Replacements in an antibody Fv designed against a Bacillales carrier domain-containing protein

The target was a carrier domain-containing protein from Bacillales.

Target sequence: METTIAVKERLIEEKLIGFWNEILEQETIDTDSNFFDLGGNSLLAMQFIQMVKNNLGVRLPIKVMFEQSTIKELSVLIKQLDDMQKLS

Starting Fv, with heavy and light chains each numbered sequentially: VH: EVQLVQSGAEVKKPGESLKISCKGSGYTFTDHDIGWVRQMPGKGLEWMGDIWPIVSLTTYSEKFKVQVTISADKSISTAYLQWSSLKASDTAMYYCARQERDDDTGFYTGFGYWGQGTLVTVSS VL: DIVMTQTPLSLSVTPGQPASISCRSSQSLLLPNGDSILHWYLQKPGQSPQLLIYKASSRASGVPDRFSGSGSGTDFTLKISRVEAEDVGVYYCSQSFAYPITFGQGTKVEIK

Backbone model:
């Protein structure tokens, strides 16, 4: 049985894949691939941050795209932030 | 009412370790990065790095990356700047400052609040 | 690294007269939404820096309207419409468009 935490992380991952498909114009995203290696840049990172805020309610500083630049890393971070916001 | 209060002045010898602190109050500490800015005597401002305390995500200036450690303890709303081995060239004023952020873009919009500074003097 | 170049590096002003400080970045700081990620600080003698202007033209809370910022992309100006004695200190521009965050060299403003 998958834990509720693991389910939430996977659902966030699926959302992020969708965002990257749209902004990078790629159909298949390897969740271990670096955003910038896939053709991302600062403009596209800004668009992604807006999508995360508007769709997931999580507010990310731009540095995240330089330090946590894969779908897998971002999903874990966003899950952590969402959990911490509920505790505040 | 946002305040950043730094630890007091330090007089140290080369080779000694040091950890200085910056305590934030009047806001949700984890919502904002804390940056560290060095000002050498009679000189301008140099960004050293910042930390986003909610997950301890740090970004360093390459100049300072191997010289200092930036950390935070969010349970007491405090950020730290730390040297394992001080040099005479580390003599400076060190400020902590709270980053403002445009949440729509993720870009930082300046250091809106500053600590009072910690003077570190390193001499033989 | 984005280099921030301020001119002049020193400025003497008669009280009540205007002052103008220029800042030039080595790369564009312009976002597609029209924002330029350029900020101005004042460090008064013996004090910590304080934010005056963010995103080129927005005044920080509590900053008098005699301070104004303008410019976009690479060329920016801070203006003080009527300099007062309390405005003395060193003015810095800074960009947070890209890492590392960088500051200009500073412009020392004095009353003559």
């Amino acid at each position: 049985m998958e834990t509720t935490i693991a389910v939430k992380e996977r659902l966030i991952e699926e959302k992020l894949i969708g965002f990257w498909n749209e902004i990078l114009e790629q159909e298949t995203i390897d969740t271990d691939s670096n955003f910038f290696d896939l053709g991302g840049n600062s403009l596209l990172a800004m668009q992604f941050i807006q999508m995360v805020k508007n769709n997931l309610g999580v507010r990310l500083p731009i540095k995240v795209m330089f330090e946590q630049s894969t779908i897998k890393e971002l999903s874990v971070l966003i899950k952590q932030l969402d959990d911490m916001q509920k505790l505040s | 009412e946002v305040q950043l209060v730094q630890s007091g002045a330090e007089v140290k010898k080369p080779g000694e370790s040091l950890k200085i602190s910056c305590k934030g109050s009047g806001y949700t500490f984890t919502d904002h990065d804390i940056g560290w800015v060095r000002q050498m005597p009679g000189k301008g401002l140099e960004w050293m790095g910042d930390i986003w305390p909610i997950v301890s995500l740090t970004t360093y200036s390459e100049k300072f990356k191997v010289q200092v450690t930036i950390s935070a303890d969010k349970s007491i709303s405090t950020a730290y700047l730390q040297w394992s081995s001080l040099k005479a060239s580390d003599t400076a004023m060190y400020y902590c400052a709270r980053q403002e952020r445009d949440d729509d873009t993720g870009f930082y919009t300046g250091f809106g609040y500053w600590g009072q500074g910690t003077l570190v003097t390193v001499s033989s | 690294d984005i280099v921030m170049t301020q001119t002049p590096l020193s400025l003497s002003v008669t009280p009540g007269q205007p002052a103008s400080i220029s800042c030039r970045s080595s790369q564009s700081l312009l976002l597609p939404n029209g924002d330029s990620i350029l900020h101005w600080y004042l460090q008064k003698p013996g004090q910590s820096p304080q934010l005056l202007i963010y995103k080129a033209s927005s005044r920080a809370s509590g900053v008098p309207d005699r301070f104004s910022g303008s410019g976009s992309g690479t060329d920016f100006t801070l203006k003080i419409s009527r300099v007062e004695a309390e405005d003395v200190g060193v003015y810095y521009c800074s960009q947070s468009f890209a890492y590392p965050i960088t500051f200009g060299q500073g412009t020392k403003v004095e009353i003559k």

All structures and binding outcomes were predicted by computation, and none was measured.

With heavy T59S, recognition of the target was predicted to improve greatly over the starting design. Thr59 in CDR-H2 had hydrogen-bonded to target Lys63 and Glu67. Serine kept the bond to Glu67, and heavy Tyr108 gained contact with target Ile62. Removing the methyl group while retaining the hydroxyl may have eased the fit, although the contacts did not explain so large a gain. This variant became the parent.

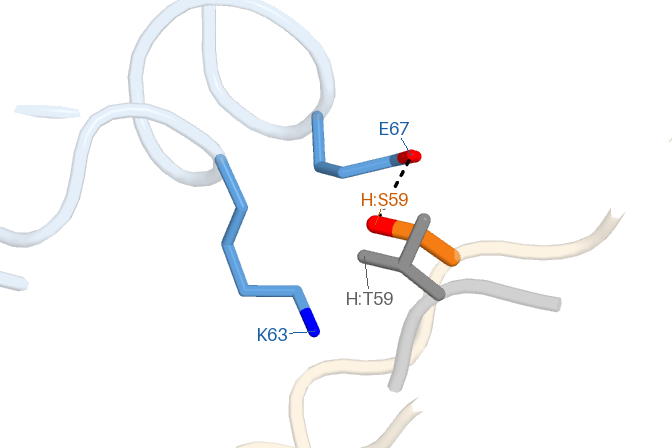
Heavy T59S with target Lys63 and Glu67, showing the old side chain in gray, the new one in orange and target residues in blue. In every panel, a dashed line is a polar contact in that particular model; some don't hold up in repeat predictions, and the text doesn't count them.

According to the model, heavy H32Y likely had little effect on binding. Neither histidine nor tyrosine at this CDR-H1 position made lasting contact with the target, and the parent was kept.

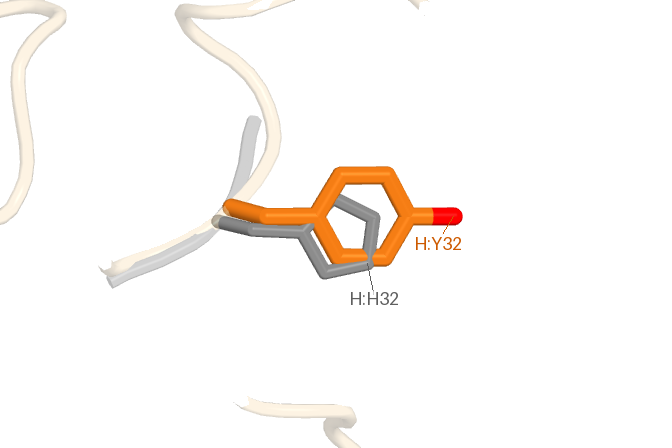
Heavy H32Y, with no target residue near enough to be drawn.

The binder with heavy V55N was a far weaker predicted hit than the parent. Val55 in CDR-H2 had rested against target Leu77, whereas the variant could not be placed reliably on the target and was discarded. A polar amide was presumably a poor partner for the leucine.

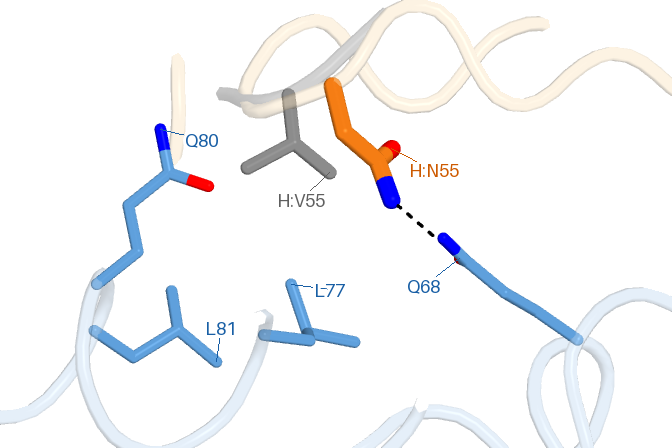
Heavy V55N with target Gln68, Leu77, Gln80 and Leu81.

The computed effect of heavy L57D on binding was strongly detrimental. Leu57 in CDR-H2 had lain against target Lys63, Val64, Glu67 and Gln68, with a backbone hydrogen bond to Lys63. The variant yielded no dependable complex and was dropped. Aspartate probably removed useful nonpolar surface while bringing a negative charge near Glu67.

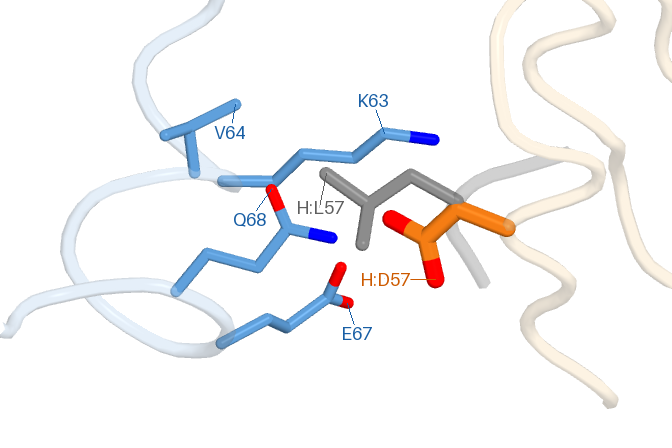
Heavy L57D with target Lys63, Val64, Glu67 and Gln68.

For the heavy V55Y variant, predicted affinity fell sharply relative to the parent, which was retained. The valine's contact with target Leu77 gave way to an uncertain binding arrangement. Together with the asparagine result, this suggested that the site suited a compact nonpolar side chain.

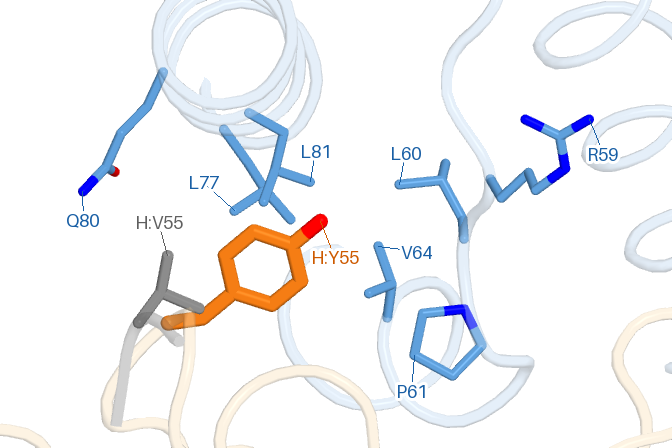
Heavy V55Y laid onto the parent's pose, with target Arg59, Leu60, Pro61, Val64, Leu77, Gln80 and Leu81.

The modelled affinity conferred by heavy I54V roughly equalled that of the parent. Both residues at this CDR-H2 position contacted target Leu81 and Met84, so the extra carbon of isoleucine appeared dispensable. The replacement was not adopted.

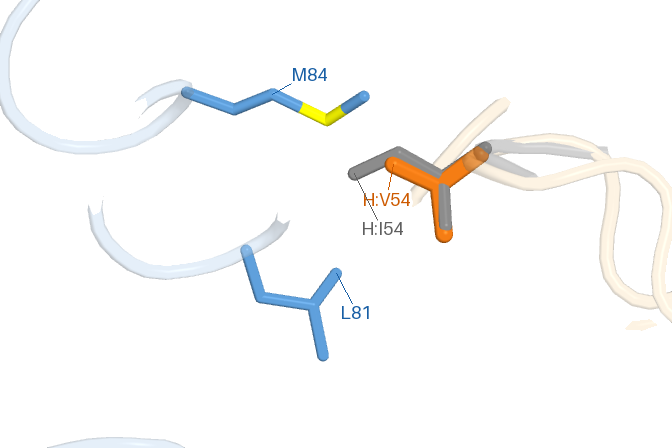
Heavy I54V with target Leu81 and Met84.

With heavy T105S, recognition was expected to continue essentially unaltered. Serine preserved the contact between this CDR-H3 position and target Met46. Heavy Trp52 gained contact with target Lys63, while heavy Asp104 lost its backbone hydrogen bond to target Gln50. These changes may have been minor or offsetting, and threonine was kept.

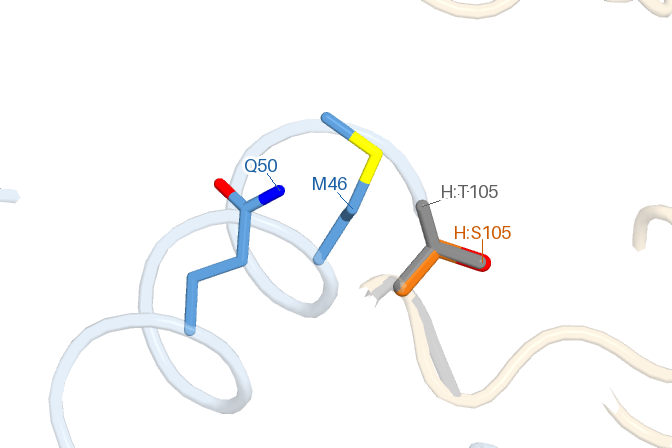
Heavy T105S with target Met46 and Gln50.

The model indicated that heavy D50E likely diminished binding severely. Asp50 in CDR-H2 had formed a salt bridge with target Lys63, but glutamate made a backbone hydrogen bond to it instead. The binder shifted, breaking the backbone hydrogen bond from heavy Asp104 to target Gln50 and separating light Pro32 from target Leu43. Since charge was conserved, the added length probably spoiled the geometry of the ion pair. Aspartate was retained.

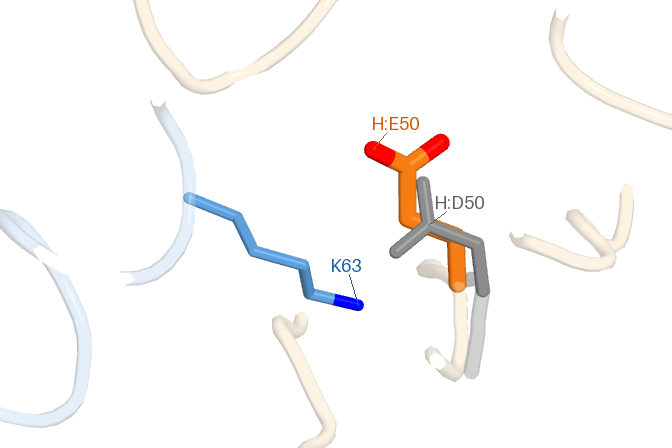
Heavy D50E with target Lys63.

The binder carrying light A98T was a stronger predicted hit than the parent. Ala98 in CDR-L3 had made no persistent target contact, whereas threonine grazed target Ser42 and Phe66. Light Pro32 meanwhile lost contact with target Leu43. A hydroxyl and a methyl group could suit these polar and aromatic neighbors, but such faint contacts explained the gain only in part. This variant, which also carried heavy T59S, became the parent.

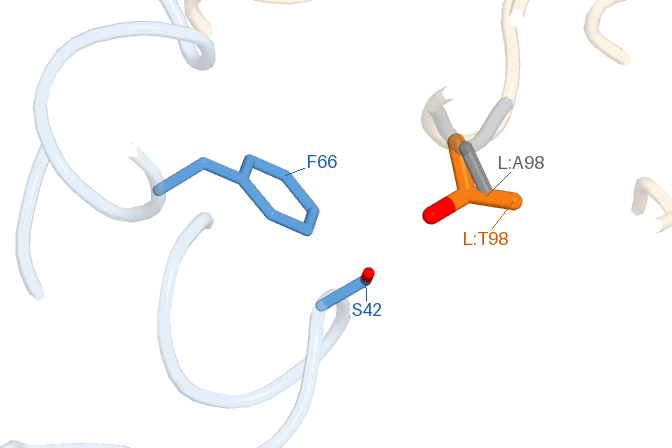
Light A98T with target Ser42 and Phe66.

The predicted effect of heavy T58I on binding was about neutral. Threonine and isoleucine alike only brushed target Lys63 and Glu67, suggesting that polarity mattered little at this CDR-H2 position. The parent was unchanged.

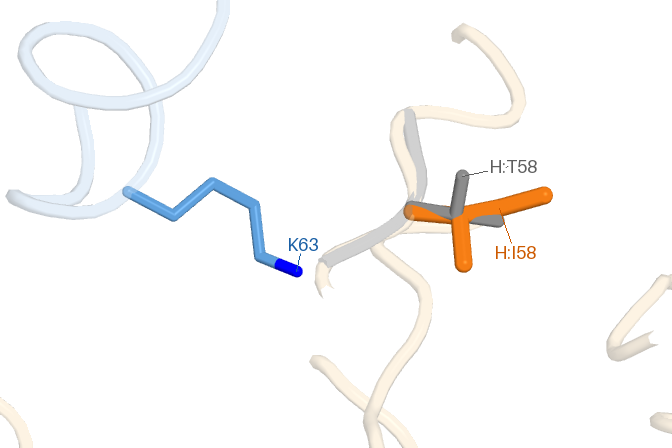
Heavy T58I with target Lys63.

For the heavy G106F variant, computed affinity fell below that of the parent. The main-chain hydrogen bond between this CDR-H3 residue and target Ile62 survived, and the new ring reached target Ile49, Gln50 and Lys53. However, heavy Asp103 lost contact with target Arg59, and heavy Asp104 lost its salt bridge to Lys53. The ring seemingly cost its neighbors more than it contributed, and glycine was kept.

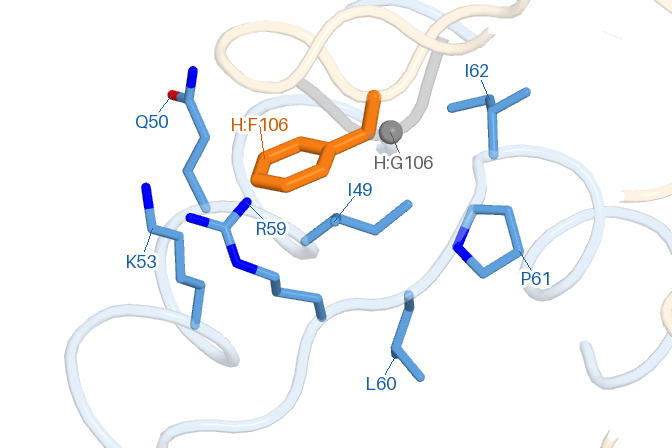
Heavy G106F with target Ile49, Gln50, Lys53, Arg59, Leu60, Pro61 and Ile62.

The predicted affinity conferred by heavy W52L trailed that of the parent. Trp52 in CDR-H2 had spanned target Pro61, Lys63, Val64 and Leu81, of which leucine reached only Pro61. Heavy Val55 gained contact with target Leu81, and heavy Asp103 formed a salt bridge with target Arg59, but these apparently could not make up for the broad indole surface. The variant was set aside.

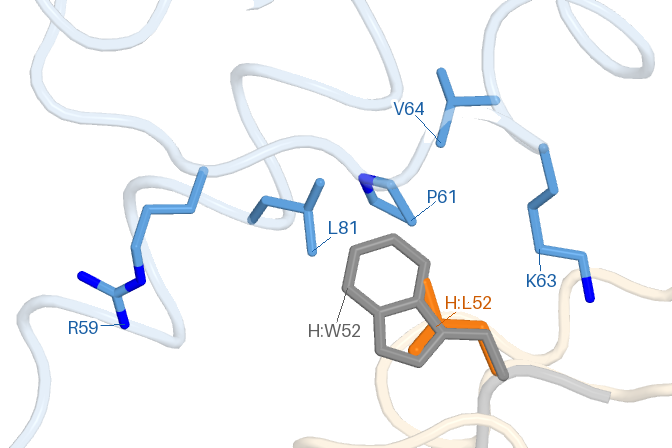
Heavy W52L with target Arg59, Pro61, Lys63, Val64 and Leu81.

With heavy L57M, recognition was predicted to remain much the same. Methionine covered target Lys63, Val64, Glu67 and Gln68 as leucine had, though without the backbone hydrogen bond to Lys63. Set beside the aspartate result, this implied that nonpolar bulk mattered more than that bond. Leucine stayed in place.

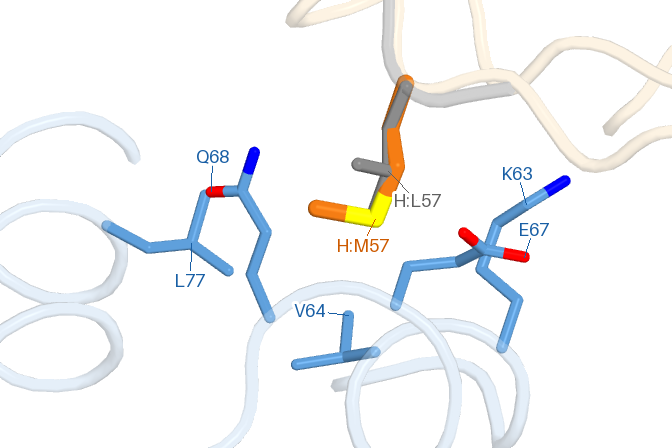
Heavy L57M with target Lys63, Val64, Glu67, Gln68 and Leu77.

By the model's account, light P32F likely had no appreciable effect on binding. Pro32 in CDR-L1 had contacted target Met46, and phenylalanine extended this to target Leu43 and Gln47, while light Phe97 gained contact with target Ser42. The wider coverage brought no evident benefit, for reasons the contacts did not reveal, and proline was kept.

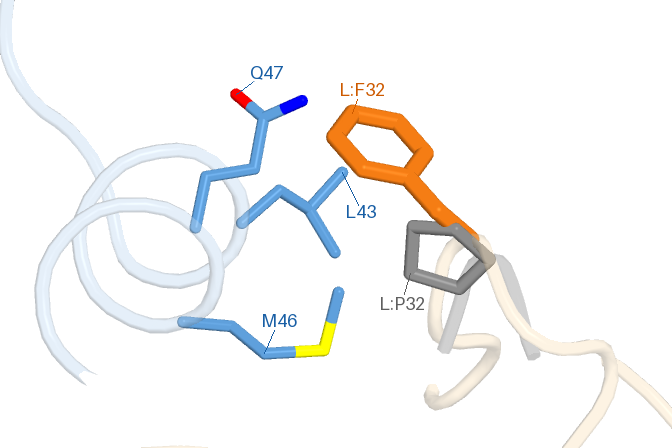
Light P32F with target Leu43, Met46 and Gln47.

The binder with heavy T58P was predicted to be a hit comparable to the parent. Like threonine, proline made only marginal contact with target Lys63 and Glu67, and its constrained backbone appeared to be tolerated. It was not carried forward.

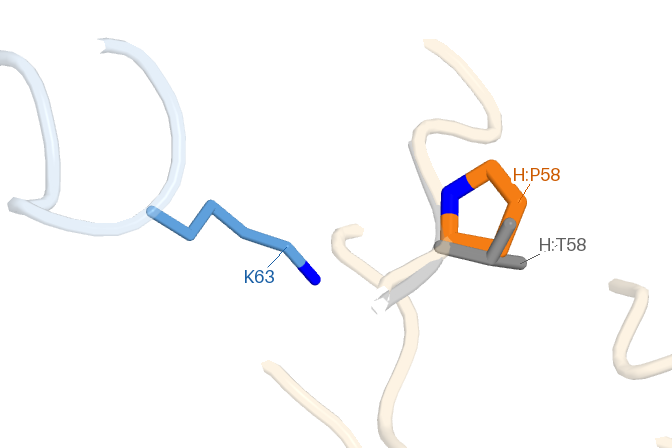
Heavy T58P with target Lys63.

The best design overall was heavy T59S + light A98T. It was predicted to bind far better than the starting Fv, with moderate confidence in the modelled interface.

Final sequence: VH: EVQLVQSGAEVKKPGESLKISCKGSGYTFTDHDIGWVRQMPGKGLEWMGDIWPIVSLTSYSEKFKVQVTISADKSISTAYLQWSSLKASDTAMYYCARQERDDDTGFYTGFGYWGQGTLVTVSS VL: DIVMTQTPLSLSVTPGQPASISCRSSQSLLLPNGDSILHWYLQKPGQSPQLLIYKASSRASGVPDRFSGSGSGTDFTLKISRVEAEDVGVYYCSQSFTYPITFGQGTKVEIK

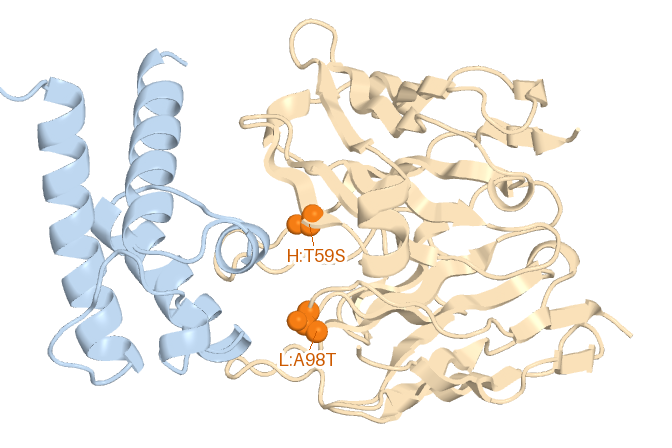
The final complex, with the target in pale blue, the binder in pale orange and the side chains from heavy T59S + light A98T as orange spheres.

Overall, the predictions favored a binder that met target Lys63 with the acidic heavy Asp33 and Asp50 and covered the nearby nonpolar surface with CDR-H2. On the heavy chain, that meant a broad aromatic at 52, a compact aliphatic residue at 55, isoleucine or valine at 54, and leucine or methionine at 57. CDR-H3 supplied a backbone hydrogen bond from Gly106 to target Ile62, a salt bridge from Asp104 to target Lys53, and packing by Phe107 and Tyr108, although of these only the glycine was varied. Serine at heavy 59 and threonine at light 98, both small hydroxyl-bearing residues, were preferred, while the replacements tried at heavy 32, 58 and 105 and light 32 made little difference. The predictions disfavored a longer acid at heavy 50, a smaller side chain at heavy 52, polar or bulky residues at heavy 55, a negative charge at heavy 57 and a large ring at heavy 106.